# Fitting a minibinder to a bacterial four-helix bundle

How do you grip a surface where tyrosines and isoleucines lie among charged side chains? A binder has to cover the oily parts while repaying any polar group it cuts off from water. That is the problem posed by this target, a bacterial four-helix bundle protein, for a 70-residue minibinder. All structures and effects on binding described here come from computer prediction, not from experiment.

The target sequence is: MKYKNFEELPVWQAAVEFALKVFEFTDKADFRGFGDTKNQLERATVSISNNIAEGFERGANTELIYFLYISKGSAGECRSMLRLCEYAPRFSNFKSEISNLINRAVGISKQLNGWLESLKNSKIKGNRYLTKEDRKWIAKDKELAEFDAQMAEYRRQHLEMLERRHHDPGSAPADSALDESH

The binder starts as: MSRAARIVADMLEPLRQEAKDEGVDFVEILDRFAESIQELIEAGDDDDVLAEEVLSLIRTARAETAEAES

Structure prediction before any mutation:
Amino acid sequence: MKYKNFEELPVWQAAVEFALKVFEFTDKADFRGFGDTKNQLERATVSISNNIAEGFERGANTELIYFLYISKGSAGECRSMLRLCEYAPRFSNFKSEISNLINRAVGISKQLNGWLESLKNSKIKGNRYLTKEDRKWIAKDKELAEFDAQMAEYRRQHLEMLERRHHDPGSAPADSALDESH
Amino acid sequence: MSRAARIVADMLEPLRQEAKDEGVDFVEILDRFAESIQELIEAGDDDDVLAEEVLSLIRTARAETAEAES
């Protein structure tokens, strides 16, 4: 299977979904006393998708291999920091969310491993192909339009959640006098 | 095996293939790849210990290849 651009790559899409969920978690959780861990987690999660994209845009399998290994390392760093959060009593009320994030990071690492194994043994010039072996690590192929629709729905739900949080604390019934006359 | 050593080991056959495809010697391909990694380090991927380790191993492979060919 050949992809025209990195946005079509299932692993890139998974990395973006992962990053959005990580930022949702780090926005809610209290990292005081954990040094630079919040920032390190946030940088590592962005690095996953960015290195996939960088490697895809290079023309040589050798450079793609390098950037995919960097991306895999960033997924491992995310997983390690999320395990730290999982063990810390401070984050116990995020246990289910953290477990989901860890599973996502593992899935990304498996997809990257499958692609790396294919690339290191390939004689094919043109590094945008995924083999049958690579595809067994992909939970589902998605068209870009389907992924865009999924992200639009995620954005809509996130905005609704932020509006509820803004209204709930300290709200009185009178505060809900949003102008209904529109 | 360290992460850097594993990465470099996985890259050696692809790098040899690239040299064959372009009709240049292996030393030239190693030099090109080292330059790409060096540019990444200089561009602000600072504190990337892995990139420095990979660069060092590629330069070692380059020196060994050049000595064997001389």
């Amino acid at each position: 299977m050949k992809y025209k651009n990195f946005e079509e790559l299932p692993v890139w899409q998974a990395a973006v979904e992962f990053a959005l969920k990580v930022f949702e978690f780090t926005d809610k959780a209290d990292f005081r006393g954990f040094g630079d861990t919040k920032n390190q987690l946030e940088r590592a999660t962005v690095s996953i998708s960015n290195n996939i994209a960088e490697g895809f845009e290079r023309g040589a399998n050798t450079e793609l291999i390098y950037f995919l290994y960097i991306s895999k390392g960033s997924a491992g760093e995310c997983r390690s920091m999320l395990r730290l959060c999982e063990y810390a009593p401070r984050f116990s009320n995020f246990k289910s969310e953290i477990s989901n994030l860890i599973n996502r990071a593992v899935g990304i690492s498996k997809q990257l491993n499958g692609w790396l194994e294919s690339l290191k043994n390939s004689k094919i010039k043109g590094n945008r192909y995924l083999t049958k072996e690579d595809r067994k690590w992909i939970a589902k192929d998605k068209e870009l339009a389907e992924f865009d629709a999924q992200m639009a729905e995620y954005r809509r739900q996130h905005l609704e959640m932020l509006e509820r949080r803004h209204h709930d604390p300290g709200s009185a019934p009178a505060d809900s006098a949003l102008d209904e006359s529109h | 095996m360290s992460r850097a050593a594993r990465i470099v080991a996985d890259m050696l056959e692809p790098l040899r293939q690239e040299a064959k495809d372009e009709g240049v010697d292996f030393v030239e391909i190693l030099d090109r790849f080292a330059e790409s990694i060096q540019e990444l380090i200089e561009a602000g991927d600072d504190d990337d210990v892995l990139a420095e380790e990979v660069l060092s191993l590629i330069r070692t492979a380059r020196a060994e290849t050049a000595e064997a060919e001389s």

Each design mutates the binder and is compared with the baseline, the best design so far.

## The face around the target's Thr62, Tyr66 and Tyr69

What does Met11Gln do in the binder's first helix? Predicted affinity falls sharply. Met11 rests against the target's Thr62 and Tyr66, whereas the glutamine design has no reliable pose. The two side chains are similar in length, so the likely trouble is a polar amide in a place suited to something greasy.

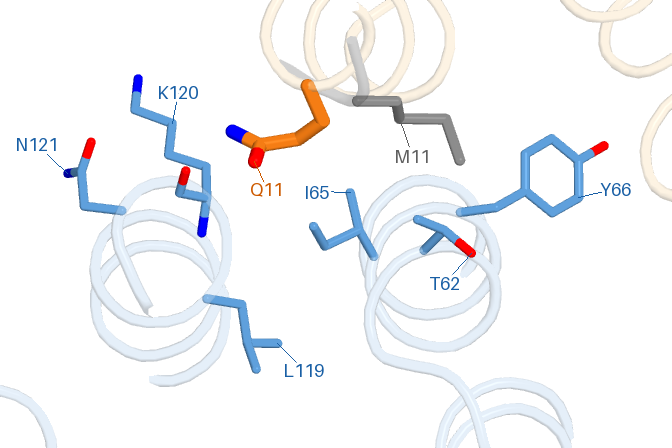
Met11Gln laid onto the baseline pose near Thr62, Ile65 and Tyr66, with the old side chain gray, the new one orange and target residues blue. In every panel, a dashed line is a polar contact in that particular model; some don't hold up in repeat predictions, and the text doesn't count them.

Can helix 1 exchange its acids, as in Asp10Glu/Glu18Asp? Computed binding goes down. Asp10 forms a hydrogen bond with the target's Tyr69 and a salt bridge with Lys120, while Glu18 hydrogen-bonds to Thr62. The new design cannot be placed with confidence. Both charges survive, so altered reach may matter, though either mutation could be responsible.

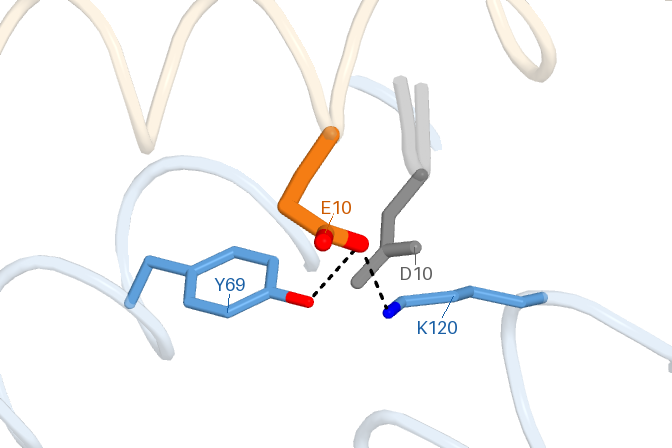
Asp10Glu beside the target's Tyr69 and Lys120.

How about an isomer, Leu15Ile, in the same helix? Predicted affinity falls. Leu15 leans on the target's Thr62, and with isoleucine the pose becomes uncertain. Isoleucine branches closer to the backbone, which suggests that shape counts here as well as hydrophobicity.

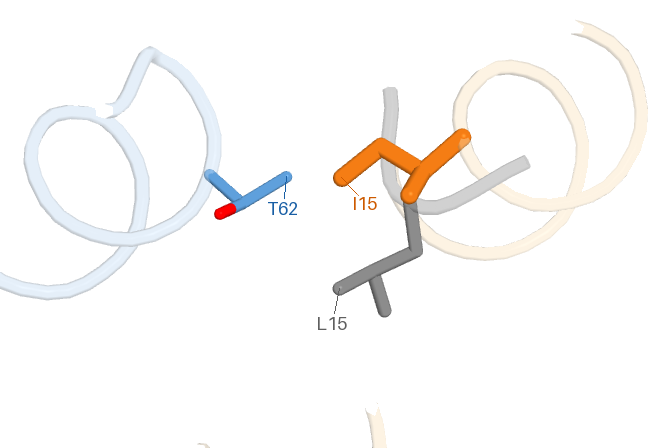
Leu15Ile laid onto the baseline pose at the target's Thr62.

What happens with Ile37Met/Val54Ala, on helices 2 and 3? Computed binding goes down. Both original residues press against the target's Tyr66, and no dependable arrangement emerges for their replacements. A more flexible methionine and a smaller alanine may support that ring less well, but their effects cannot be separated.

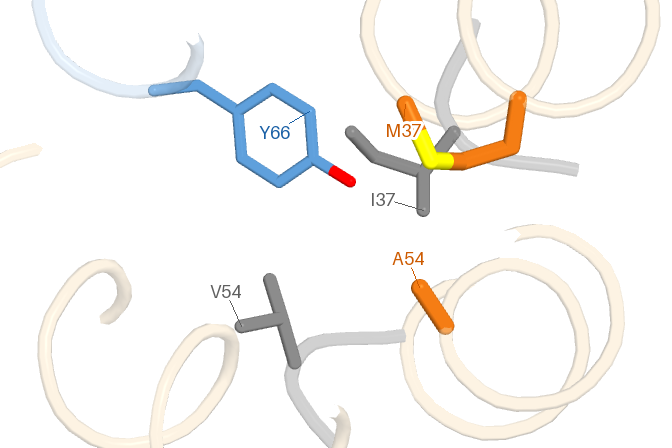
Ile37Met and Val54Ala around the target's Tyr66.

And Pro14Ala/Ser36Thr, on helices 1 and 2? The fall in predicted affinity is large. Pro14 nestles against the target's Ile65 and Lys120, while Ser36 only grazes Arg58 and Glu63. The new pose is unresolved. Alanine usually suits a helix better than proline, but this ring may supply useful packing or local shape. The added bulk of threonine could also contribute.

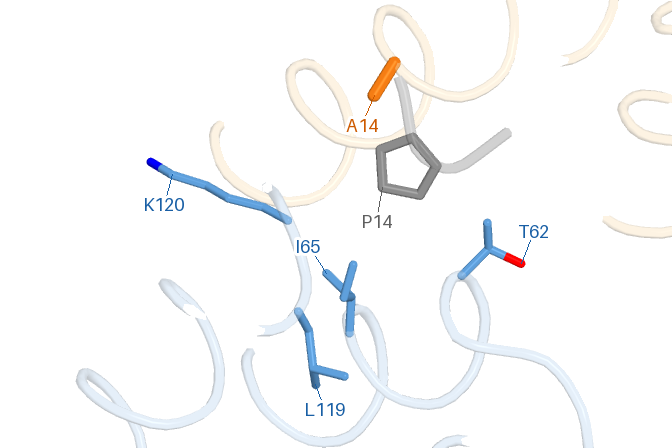
Pro14Ala laid onto the baseline pose near the target's Ile65 and Lys120.

Does a larger side chain in helix 1, Leu15Phe, change things? Computed binding goes down steeply. The leucine's contact with the target's Thr62 gives way to a complex with no trustworthy pose. Taken with the isoleucine result, this points to a space that fits leucine and accepts neither early branching nor a broad ring.

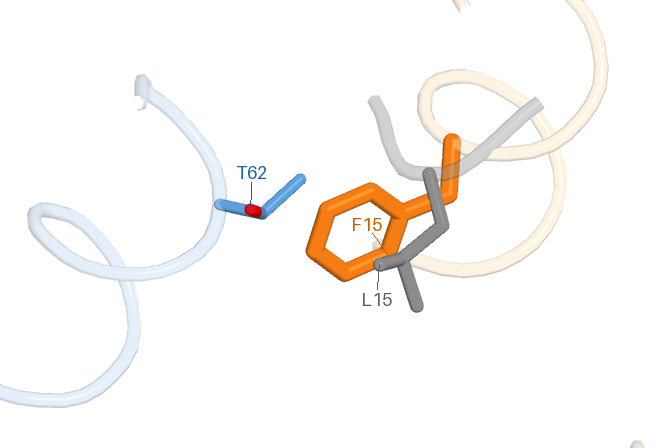
Leu15Phe laid onto the baseline pose beside the target's Thr62.

What follows from Ile7Asp/Pro14Gly, both in helix 1? Predicted affinity falls. Ile7 lies against the target's Tyr69 and Pro14 against Ile65 and Lys120, but the mutant's placement is unclear. Aspartate puts a charge beside an aromatic ring, and glycine removes a side chain and loosens the helix. Either could be costly.

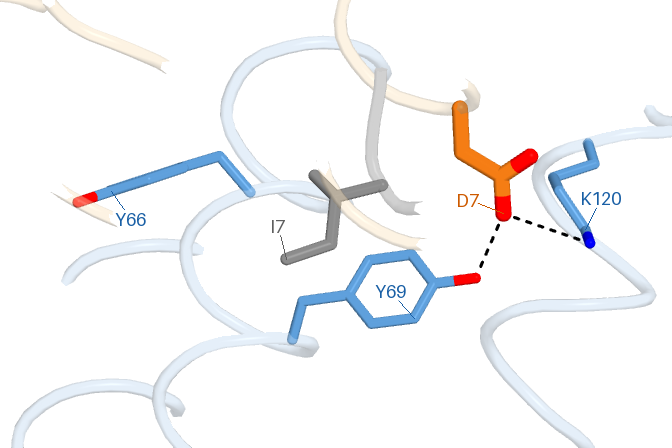
Ile7Asp near the target's Tyr66, Tyr69 and Lys120.

## Helix 1 beside the target's Thr62

How does Met11Leu fare? Predicted affinity rises sharply. Where methionine touched the target's Thr62 and Tyr66, leucine touches Thr62 and Ile65, and the binder's Phe33 also loses contact with Tyr66. Leucine is apolar, unlike glutamine, and less flexible than methionine, so it plausibly makes a snugger fit. This design becomes the baseline.

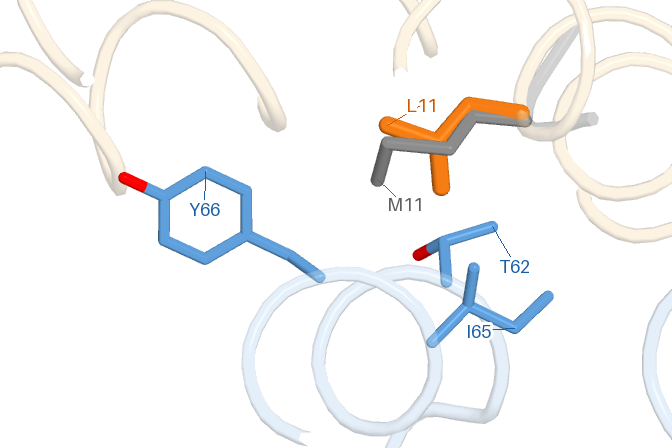
Met11Leu among the target's Thr62, Ile65 and Tyr66.

With Leu11 in place, what does Glu18Asp do alone? Computed binding goes far down. The pose shifts, and the acid trades its hydrogen bond to the target's Thr62 for one to Tyr69 and a salt bridge with Lys72. The binder's Pro14 leaves Lys120, and a hydrogen bond from its Ser36 to Glu63 disappears. Glutamate's extra carbon seems necessary to reach Thr62, and a new salt bridge need not make up for a displaced interface.

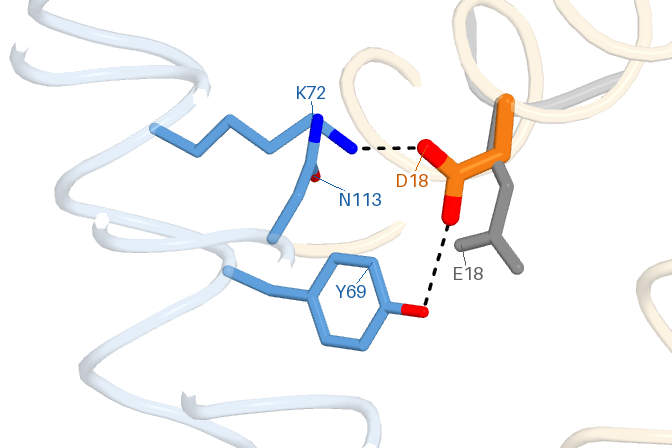
Glu18Asp near the target's Tyr69 and Lys72, with the baseline binder laid onto the new pose.

## Position 33 on helix 2

Can an aliphatic side chain stand in for a ring, as in Phe33Leu? Predicted affinity falls a long way. In this baseline Phe33 sits against the target's Thr62 and Glu63, while the leucine design finds no convincing pose. Leucine may be too small, or not flat enough, to cover the same surface.

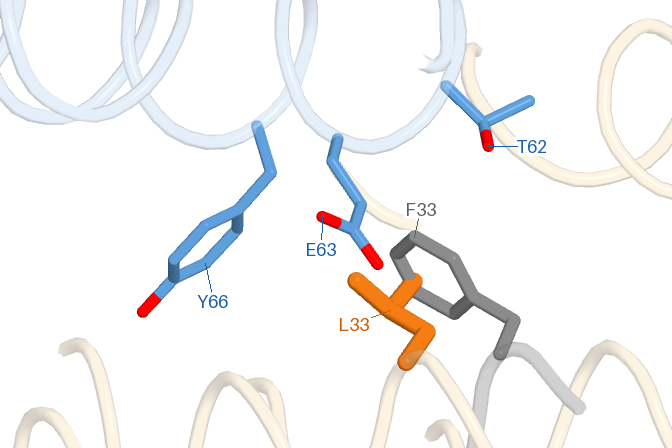
Phe33Leu near the target's Thr62, Glu63 and Tyr66.

What about a bigger ring, Phe33Trp? Here too computed binding goes down heavily. The binder adopts a different pose, in which tryptophan merely brushes the target's Ile65 instead of lying on Thr62 and Glu63. With both a smaller and a larger residue disfavored, the position appears to need a close match in shape.

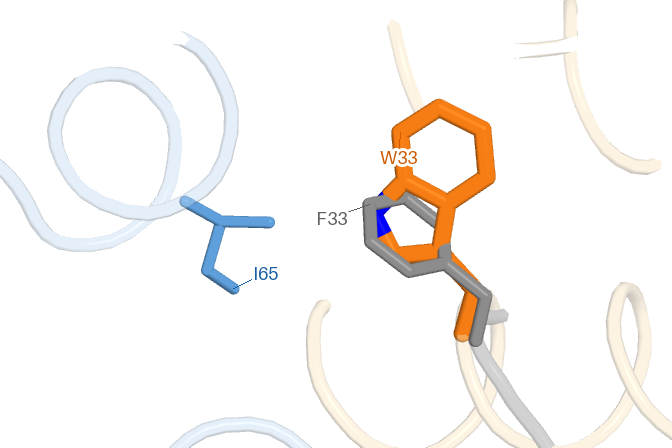
Phe33Trp by the target's Ile65, with the baseline binder laid onto the new pose.

## The target's Lys125 loop and the surroundings of Tyr66

What comes of Asp21Asn/Ala51Asp, on helices 1 and 3? Predicted affinity rises. Asn21 keeps the aspartate's packing against the target's Lys125 and adds a backbone hydrogen bond with it. Ala51 hardly reached Tyr66, but Asp51 hydrogen-bonds to it, a natural pairing of carboxylate and hydroxyl. The binder's Ile7 and Phe33 also gain contact with Tyr66, while Leu50 slips off Ile70. Neither mutation can claim the credit alone, and both enter the baseline.

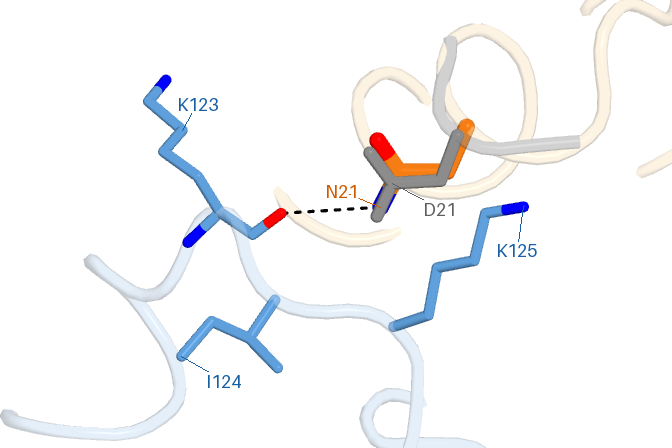
Asp21Asn beside the target's Lys123, Ile124 and Lys125.

How does helix 3 take Leu50Ile? Computed binding goes down sharply. Leu50 only skims the target's Tyr66 and Ile70, whereas isoleucine settles against Ile70 in a shifted pose. That added contact does not explain the loss. Branching near the backbone may disturb how the binder's helices sit.

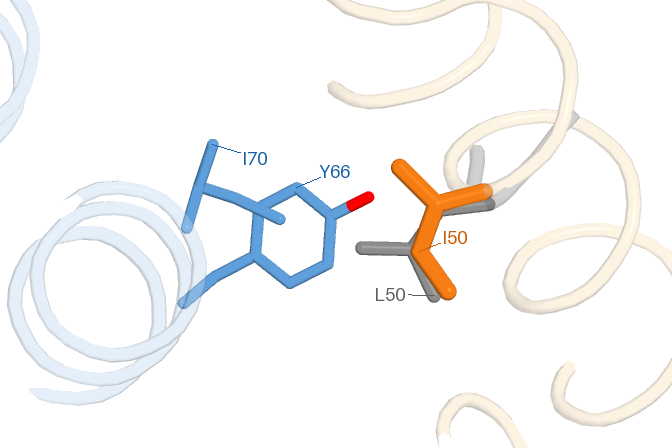
Leu50Ile near the target's Tyr66 and Ile70.

What if helix 2 takes on a charge, through Ile37Arg? Computed binding goes up. Like isoleucine, arginine packs against the target's Tyr66, and it also forms a salt bridge with Glu63, despite the nearby positive charge of Arg58. The binder's Phe33 and Ser36 lose their contacts with Glu63, while Asp47 and Leu50 come to rest on Ile70. Arginine probably suits this spot because its long stem covers the ring while its tip reaches the acid. Arg37 joins the baseline.

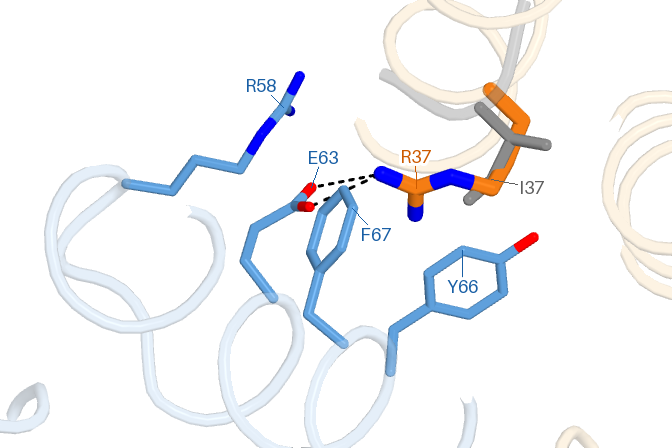
Ile37Arg among the target's Arg58, Glu63, Tyr66 and Phe67.

How much difference does one hydroxyl make, in Phe33Tyr? Predicted affinity falls steeply. Phe33 now lies against the target's Thr62 and Tyr66, and the tyrosine design yields no firm pose. The hydroxyl may lack room or a polar partner, consistent with the close fit suggested by leucine and tryptophan.

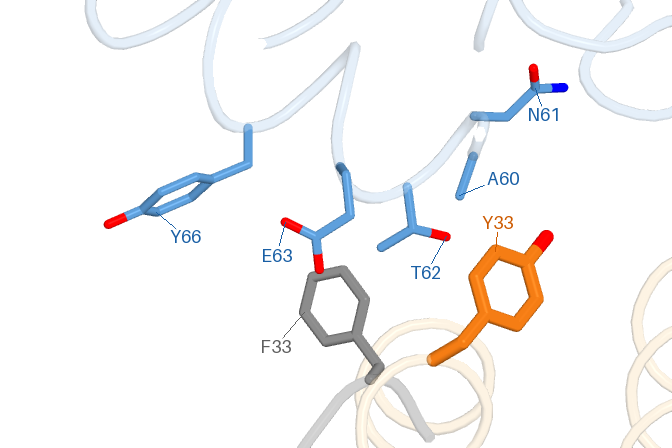
Phe33Tyr near the target's Thr62, Glu63 and Tyr66.

## The interface as a whole

The best design carries Met11Leu/Asp21Asn/Ile37Arg/Ala51Asp. Its predicted affinity is far above that of the starting binder, and its interface is modelled with confidence.

Its sequence is: MSRAARIVADLLEPLRQEAKNEGVDFVEILDRFAESRQELIEAGDDDDVLDEEVLSLIRTARAETAEAES

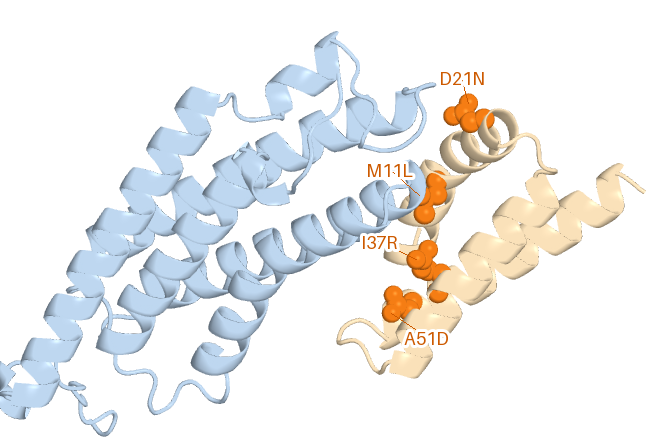
The final complex, with the target pale blue, the binder pale orange and the side chains that differ from the start as orange spheres.

So what does this target want? The predictions favor closely fitted apolar side chains over its Thr62, Ile65 and Tyr66, particularly the binder's Leu11, Leu15 and Phe33. They also favor keeping Leu50, beside the target's Ile70. The binder's Ile7, Pro14 and Val54 complete the packing, although each was changed only in paired mutations.

Around this core, the predictions favor polar groups with the right reach: the binder's Glu18 for the target's Thr62, and Arg37 for Glu63. Asp51 at the target's Tyr66 and Asn21 at Lys125 are supported as a pair, and the binder's Asp10 remains paired with Tyr69 and Lys120.

Computed binding argues against a polar amide at binder position 11, a shorter acid at 18, isoleucine at 15 or 50, a ring at 15, and leucine, tryptophan or tyrosine at 33. On this surface, even a chemically conservative mutation needs to preserve the fit.